# Nanobody substitutions against an Lrp family regulator

The target is a DNA-binding Lrp family transcriptional regulator.

Target sequence, possibly one domain of the protein: MKPIFVQLQCEPGKTYDVADAIYKTELVSELYSTSGEYDLLLKVYLPQEEDIGKFINQNIVNIPGIVRSLTTLTFTAF

Starting nanobody, numbered sequentially rather than by an antibody scheme: QLQLVESGGGLVQAGGSLRLSCTASGRIYSMGWFRQGPGKEREFVASIAGTAGSTYYADSVKGRFTISRDNAKNTLYLQMNSLKSEDTAVYYCAKLRPPDEDFDDDPVGYADVWGKGTRVTVSS

The predicted pose of the binder on its target:
């Protein structure tokens, strides 16, 4: 499996509600609150053949309170 | 306390099909099927994760087995097609922790709760 990273911007006052919903999915290996333009950072391990865009749309973006998301693919771990 | 109950095991001829079910006593997002053949260690078969059901399969069953789930019934399925004698095993469903970089090395270590198992025998 390979990791991807997802950053989420949340509605004001909704960050912890979104984090709780994500935690309860049991999909993410790591979940952090962050400073800057985004509020949450997710690390997710997916099978190589997974359609990542479909995965994000069906499991993450549908959670109430998310304004936007940014998905970062990874290539090489150093 | 989470409980998992498998059903649907039995005797089937090689080339045949069988569908296993696993009913959970509560809501689970990350689940999988494992099996233990005679004299062998328990091995990973397939997993499904998330609300939409992201799937992952062992190479030995890929293309022959399909994992699926009915979230309304808290029930996990394993459709087994083109069965071979080497598929003979006790099949277990399990609740899984989220995968990380070590999952492929030891999938059994990610199972938190096990069912009691259901026996599948494939005759030639």
């Amino acid at each position: 499996m390979k990791p991807i990273f997802v950053q989420l911007q949340c509605e004001p006052g909704k960050t912890y509600d979104v984090a709780d919903a994500i935690y309860k999915t049991e999909l993410v290996s790591e979940l952090y609150s962050t400073s800057g333009e985004y509020d949450l950072l997710l690390k997710v391990y997916l099978p190589q053949e997974e359609d990542i865009g479909k995965f994000i749309n069906q499991n993450i973006v549908n959670i109430p309170g998310i304004v936007r998301s940014l998905t970062t693919l990874t290539f090489t771990a150093f | 306390q989470l409980q998992l109950v498998e059903s649907g095991g039995g005797l089937v001829q090689a080339g045949g099909s069988l569908r296993l079910s696993c009913t959970a006593s509560g809501r689970i997002y990350s689940m999988g099927w494992f099996r233990q053949g005679p004299g062998k260690e328990r091995e990973f078969v397939a997993s499904i994760a998330g609300t939409a059901g992201s799937t992952y399969y062992a190479d030995s069953v890929k293309g022959r087995f399909t994992i699926s789930r009915d979230n309304a019934k808290n029930t996990l399925y394993l459709q087994m097609n083109s069965l071979k004698s080497e598929d003979t095993a006790v099949y277990y469903c399990a609740k899984l922790r989220p995968p990380d970089e070590d999952f492929d090395d030891d999938p059994v270590g990610y199972a938190d709760v096990w069912g009691k198992g259901t026996r599948v025998t494939v005759s030639s």

All structures and binding outcomes here are computed from modelled interfaces, not measured.

## The CDR2 and CDR3 loops

The first mutant, Ala49→Met/Gly50→Leu/Thr51→Ser/Asp100→Met, is predicted to bind far more loosely than the starting design. In the starting binder, Ala49 and Gly50 graze target Leu27, Thr51 hydrogen-bonds to target Asn59, and Asp100, in CDR3, rests against target Tyr45. The mutant has no reliable pose. Added bulk may crowd CDR2 away from the target, but no single substitution can be blamed. The starting design remains the incumbent.

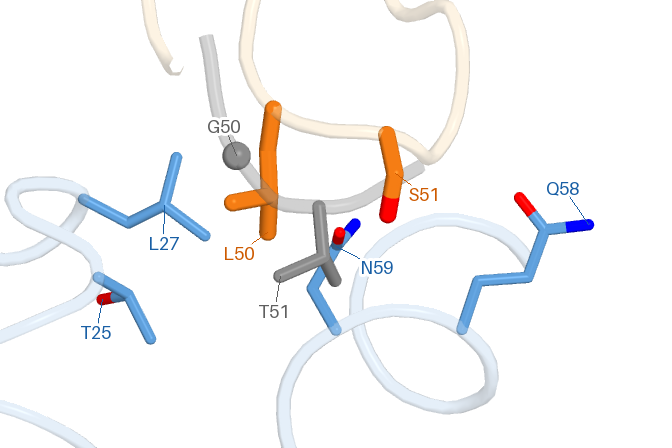
Gly50→Leu and Thr51→Ser near target Leu27 and Asn59, with old side chains gray, new ones orange and target residues blue. These views use one predicted model apiece and draw its polar contacts as dashes; a bond that most other predictions lack is treated as absent in the text.

With Gly53→Phe/Asp100→Ser, predicted binding gets worse. Binder Gly53 has no stable partner on the target, whereas Asp100 leans on target Tyr45. The mutant cannot be placed with confidence, so its contacts offer no explanation. Glycine allows turns that other residues find strained, and phenylalanine may therefore distort CDR2.

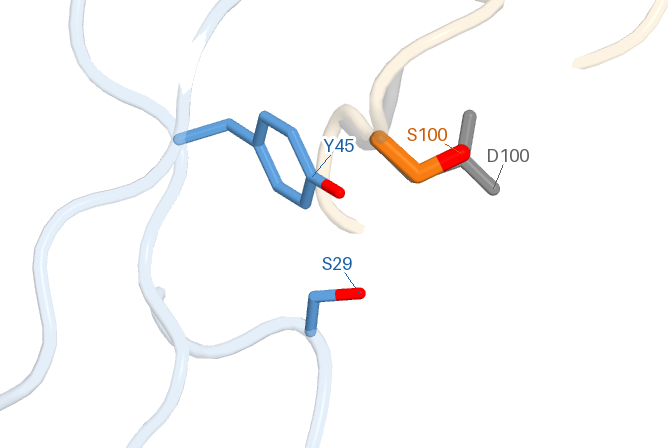
Asp100→Ser beside target Ser29 and Tyr45.

Carrying Gly50→Tyr/Asp100→Gln, the binder is expected to bind worse than the incumbent. Its Gly50 lies just within reach of target Leu27 and Asn59, where a phenol ring may not fit. Glutamine also removes a charge next to target Tyr45. No dependable pose emerges, and the two effects cannot be separated.

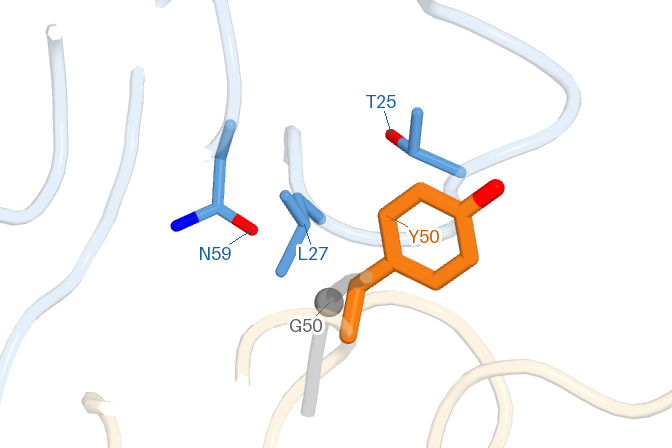
Gly50→Tyr laid onto the incumbent's pose, with target Thr25, Leu27 and Asn59.

Given Gly53→Leu/Ser54→Tyr, the model expects diminished binding. Binder Ser54 hydrogen-bonds to target Glu50 and sits against target Phe55. Tyrosine could in principle pair with that ring, but the mutant finds no convincing placement. Enlarging two adjacent residues may be more than this turn can accommodate.

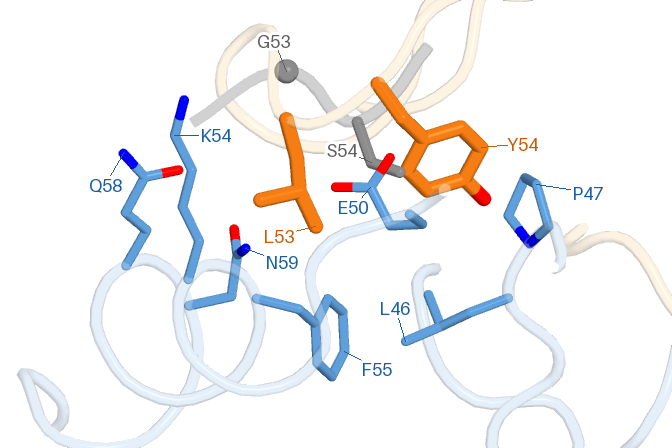
Gly53→Leu and Ser54→Tyr near target Leu46, Glu50 and Phe55.

The prediction for Ala52→Lys/Tyr56→Phe/Glu101→Arg/Phe103→Leu is much poorer binding. All four binder positions touch the target in the incumbent: Ala52 meets target Gln58 and Asn59, Tyr56 and Phe103 share target Met1, and Glu101 hydrogen-bonds to target Tyr45. The mutant adds positive charge while removing a hydroxyl and an aromatic ring. Its pose is unresolved, and any of these changes could be responsible.

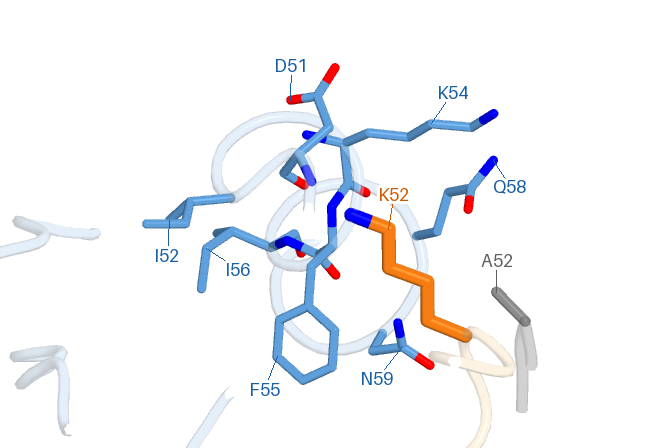
Ala52→Lys laid onto the incumbent's pose, near target Lys54, Gln58 and Asn59.

Ala52→Pro/Ser54→Leu/Pro99→Leu/Asp100→Ser is predicted to bind more tightly, and becomes the incumbent. Binder Leu54 gives up serine's hydrogen bond to target Glu50, but lies against that residue and Phe55 and now reaches target Leu46. Covering this largely hydrophobic patch is a plausible source of the gain, though it is not tested alone.

Binder Leu99 and Ser100 keep their predecessors' contacts with target Met1 and Tyr45, respectively. Pro52, which has no amide hydrogen, loses the backbone hydrogen bond to target Asn59 and only brushes Gln58. Binder Asp104 also loses its bond to the target's Met1 backbone, so a design can advance while shedding hydrogen bonds.

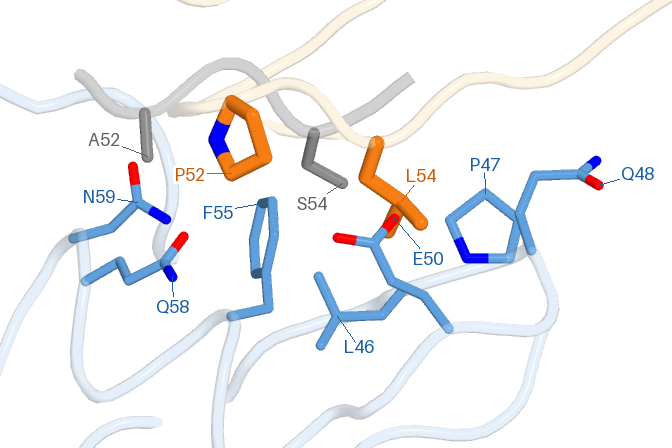
Ala52→Pro and Ser54→Leu with target Leu46, Glu50, Phe55 and Gln58.

When it comes to Pro52→Leu/Lys95→Asn, modelled binding weakens. Binder Leu52 reaches much further than proline, touching target Leu27, Lys54, Gln58 and Asn59, but the short, neutral Asn95 cannot keep lysine's salt bridge to target Glu26. The nanobody shifts: its Thr51 backbone swaps target Asn59 for Thr25, and its Leu54 leaves target Leu46. The lost salt bridge, the displacement or both seem to outweigh the new packing.

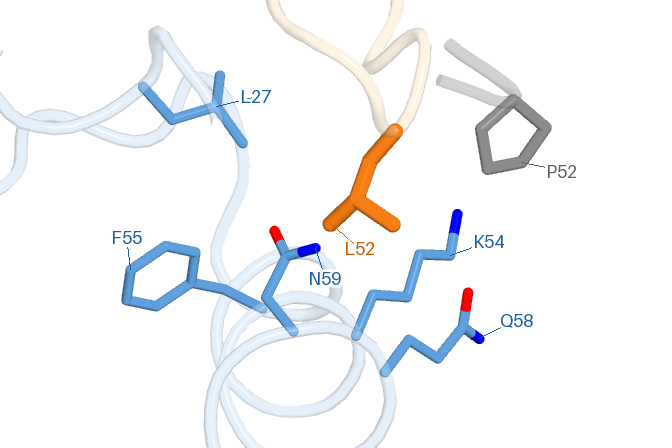
Pro52→Leu with the old binder laid onto the new pose, among target Leu27, Lys54, Gln58 and Asn59.

Carrying Gly53→Arg alone, the binder is predicted to bind far worse. Its Gly53 only skims target Glu50, and although arginine might seem a natural partner for that carboxylate, no trustworthy pose results. Together with the earlier phenylalanine and leucine mutants, this suggests that the turn needs glycine's small size or backbone freedom.

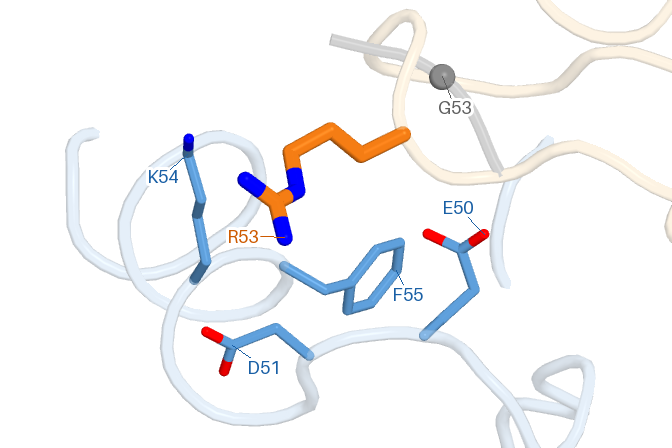
Gly53→Arg near target Glu50, Asp51, Lys54 and Phe55.

Given Tyr29→His/Leu54→Trp, we would expect weaker binding from the model. In CDR1, binder Tyr29 lightly touches target Lys24, Thr25 and Glu26, while histidine settles against Glu26. Binder Trp54 retains target Leu46 and Phe55 and exchanges Glu50 for Pro47. These contacts do not clearly explain the loss, though a rigid indole may fit the patch less well than leucine.

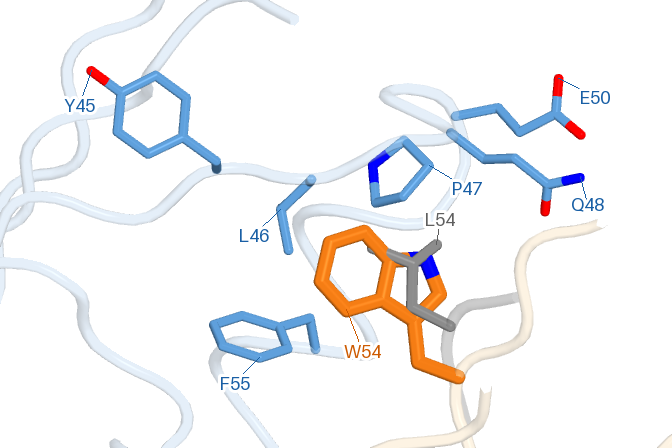
Leu54→Trp against target Leu46, Pro47 and Phe55.

For Gly50→Asn/Thr55→His, the computed verdict is much poorer binding. Binder Gly50 sits at the edge of contact with target Leu27, Phe55 and Asn59, and Thr55 just reaches target Gln48. The mutant has no well-defined pose. Such light contacts need not mean spare room, since either residue may help set the loop's shape.

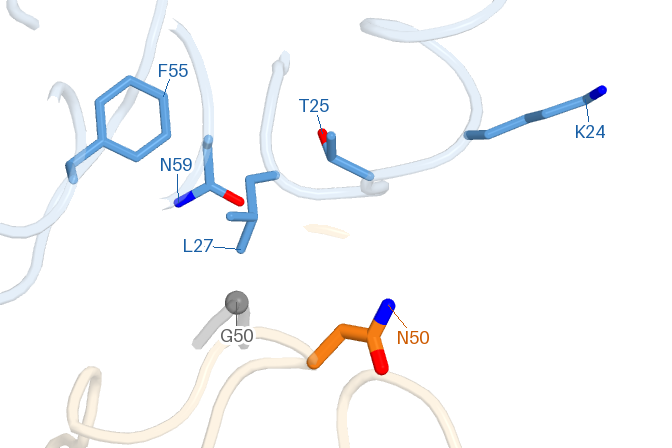
Gly50→Asn near target Leu27, Phe55 and Asn59.

Gly50→Asp/Ser100→Thr comes out far looser in the prediction, with no credible placement. Threonine adds only a methyl group beside target Tyr45, whereas aspartate brings a charge close to the hydrophobic target residues Leu27 and Phe55. Aspartate is the likelier culprit, since every mutant replacing binder Gly50 has lost ground, although always with other substitutions present.

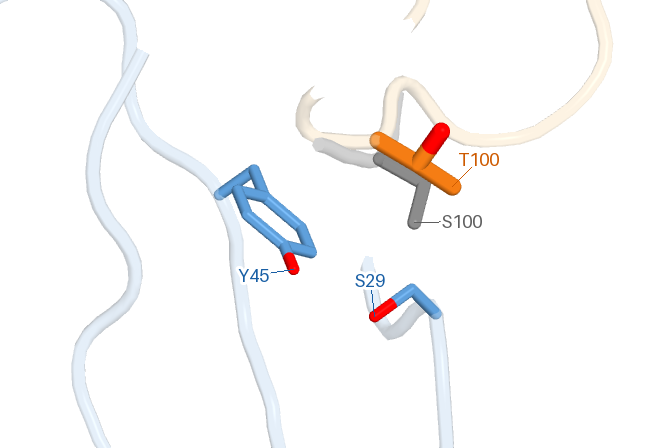
Ser100→Thr beside target Ser29 and Tyr45.

## Around target Met1 and Phe55

With Phe103→Ile, predicted binding falls sharply. Binder Phe103 lies against target Met1, and the isoleucine mutant cannot be positioned reliably. Methionine associates well with aromatic faces, which a β-branched aliphatic side chain cannot supply. Hydrophobicity alone seems insufficient here, and the ring may also support the conformation of CDR3.

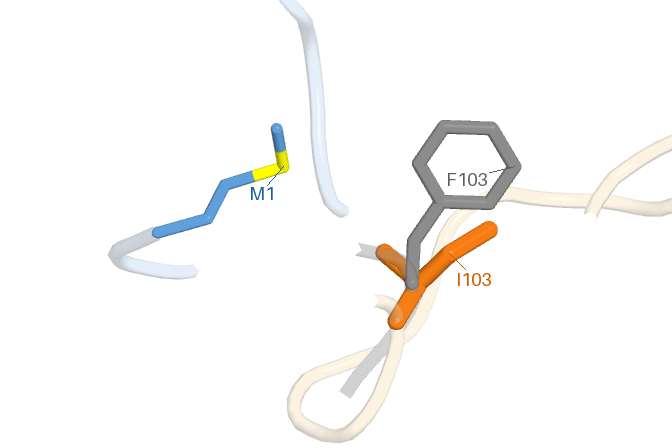
Phe103→Ile next to target Met1.

Carrying Ala49→Ile, the binder is predicted to bind better, and this mutant becomes the incumbent. Alanine hardly reaches target Leu27 and Phe55, whereas isoleucine makes firm contact with target Pro47 and Phe55, probably filling a hydrophobic gap. Binder Tyr29 also gains target Leu27. The improvement survives some apparent costs: binder Tyr56 leaves target Met1, Glu101 loses its hydrogen bond to target Tyr45, and binder Asp112 approaches the similarly charged target Glu26.

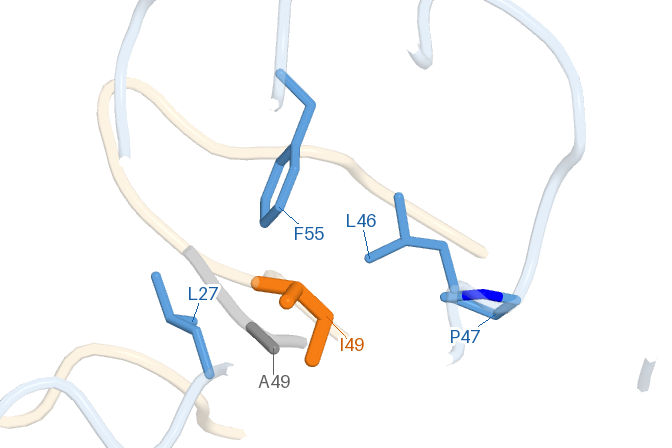
Ala49→Ile among target Leu27, Leu46, Pro47 and Phe55.

Given Leu54→Ile, the model expects essentially unaltered binding. In the incumbent's current pose, binder Leu54 rests on target Leu46. Isoleucine keeps that contact and adds target Phe55, while binder Glu101 recovers its hydrogen bond to target Tyr45. These additions bring no clear advantage, suggesting that either aliphatic isomer serves. Leucine stays.

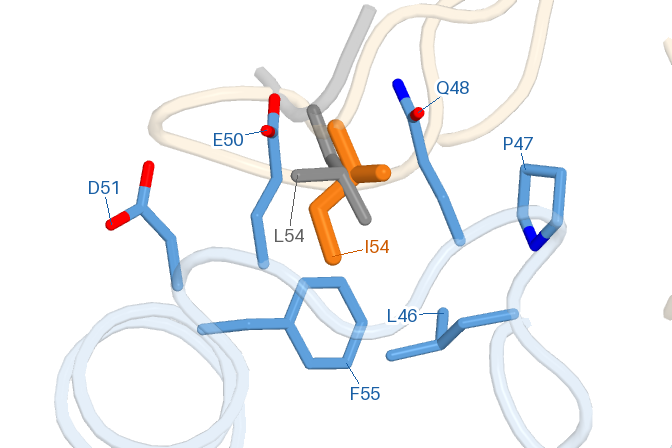
Leu54→Ile against target Leu46 and Phe55.

The upshot of Glu101→Ser is predicted binding that is about the same. Both binder residues lie against target Tyr45 and form a main-chain hydrogen bond with the backbone of target Met1. That bond needs no carboxylate, which probably explains the tolerance. The incumbent keeps Glu101.

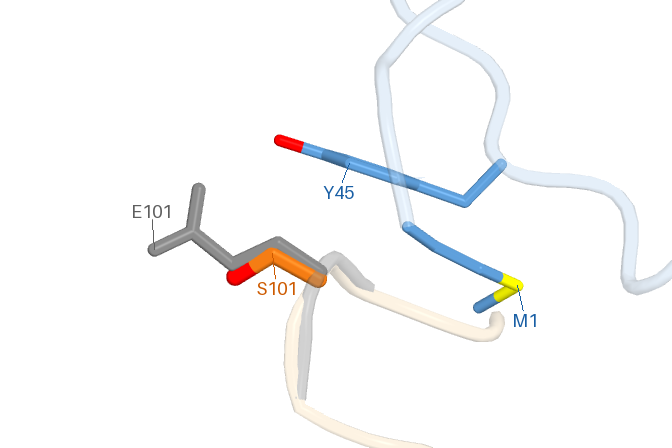
Glu101→Ser with target Met1 and Tyr45.

Thr55→Tyr is predicted to be far looser than the incumbent. Binder Thr55 merely grazes target Gln48, and tyrosine does no more at target Pro47, but the nanobody moves. Its Ser30 and Thr51 gain hydrogen bonds to target Glu26 and Thr25, respectively, and Tyr29 trades target Thr25 and Leu27 for Glu26. Binder Ile49 comes off target Phe55. The damage thus looks indirect, with new polar contacts failing to repay lost hydrophobic packing.

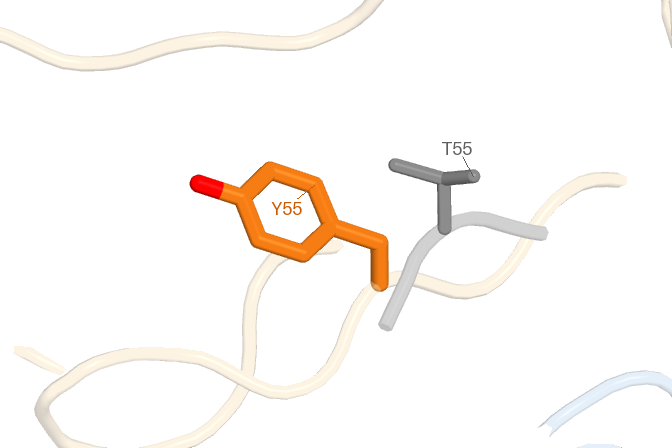
Thr55→Tyr, with no target residue close enough to be drawn.

When it comes to Phe103→Tyr/Asp104→Glu, predicted binding improves greatly, and both substitutions enter the incumbent. Binder Tyr103 keeps an aromatic ring on target Met1, and the longer Glu104 now presses against that methionine, which aspartate scarcely reached.

CDR2 changes too: the backbone of binder Gly53 hydrogen-bonds to target Gln58, and binder Leu54 adds contacts with target Asp51 and Lys54. Binder Pro98 loses target Val28. The pair may seat the whole nanobody better, though this comparison cannot divide the credit between them.

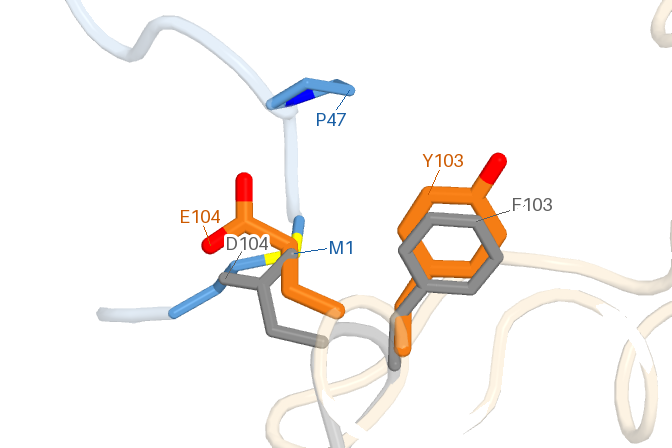
Phe103→Tyr and Asp104→Glu with target Met1 and Pro47.

Carrying Ser100→Thr/Glu104→Leu, the binder is expected to bind much like the incumbent, which is retained. Its Thr100 still meets target Tyr45, Leu104 still meets target Met1, and Tyr103 picks up target Pro47. Position 104 therefore seems not to need a negative charge. The tolerance of Thr100 also strengthens the case against aspartate in the earlier Gly50→Asp/Ser100→Thr mutant.

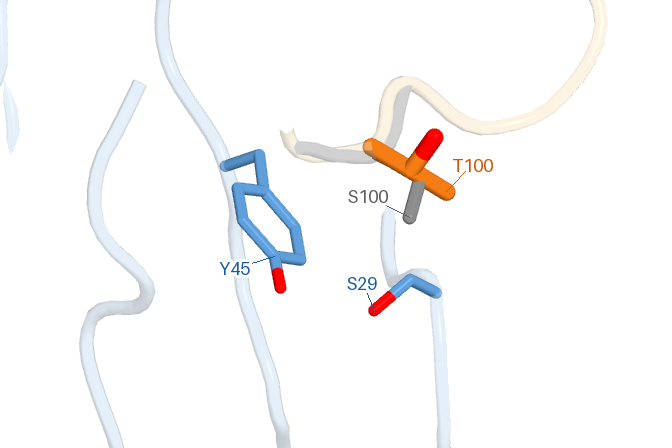
Ser100→Thr near target Ser29 and Tyr45.

Given Ser30→Asp/Ile49→Pro/Leu54→Phe/Leu99→Val, the model expects greatly diminished binding. In the incumbent, Ser30 brushes target Leu27, Ile49 and Leu54 share target Phe55, and Leu99 lies on target Pro47. The mutant yields no secure pose. Proline could disturb the strand leading into CDR2, and phenylalanine could overfill leucine's site, but neither effect is isolated.

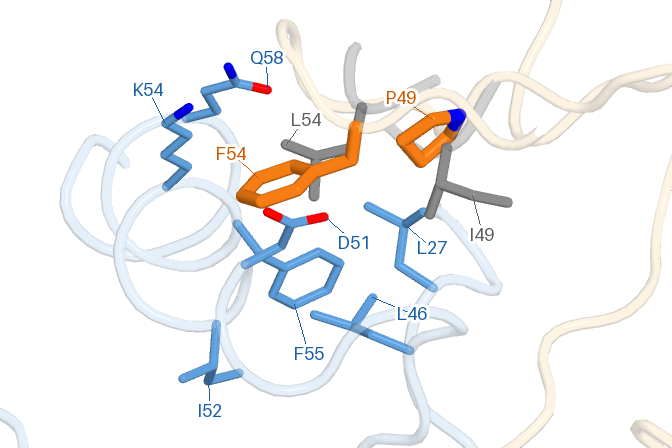
Ile49→Pro and Leu54→Phe laid onto the incumbent's pose, near target Leu27, Leu46, Asp51 and Phe55.

## The interface as a whole

The best design overall is the incumbent established by Phe103→Tyr/Asp104→Glu. It carries Ala49→Ile/Ala52→Pro/Ser54→Leu/Pro99→Leu/Asp100→Ser/Phe103→Tyr/Asp104→Glu, has a confidently modelled interface, and is predicted to bind far better than the starting nanobody.

Final sequence: QLQLVESGGGLVQAGGSLRLSCTASGRIYSMGWFRQGPGKEREFVASIIGTPGLTYYADSVKGRFTISRDNAKNTLYLQMNSLKSEDTAVYYCAKLRPLSEDYEDDPVGYADVWGKGTRVTVSS

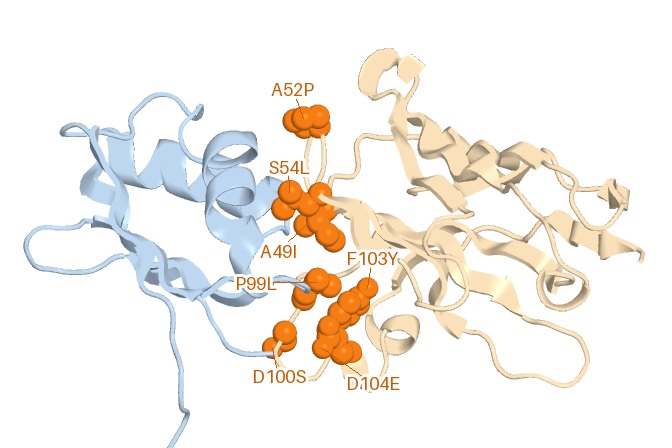
The final complex, with the target pale blue, the binder pale orange and side chains that differ from the start as orange spheres.

The predictions favor a binder that covers the target's Phe55 and Leu46 with medium-sized aliphatic side chains: isoleucine at binder position 49, and leucine or isoleucine at 54. At target Met1 they favor an aromatic residue at binder position 103, best seen as tyrosine with glutamate or leucine at 104. Around these sites, the best design keeps the salt bridge from binder Lys95 to target Glu26, a hydrogen bond from Tyr56 to target Asp51, and backbone hydrogen bonds from Thr51 and Gly53 to target Asn59 and Gln58. Binder positions 100 and 101, against target Tyr45, appear more forgiving, accepting serine or threonine and glutamate or serine, respectively.

The predictions disfavor arginine at binder position 53, tyrosine at 55 and isoleucine at 103, each very costly on its own. On the weaker evidence of combined substitutions, they also argue against replacing binder Gly50 or Lys95, or putting an aromatic ring at 54. They favor leaving the CDR2 glycines and Thr55 in place, and adding modest hydrophobic bulk where a side chain already points toward a nonpolar patch on the target.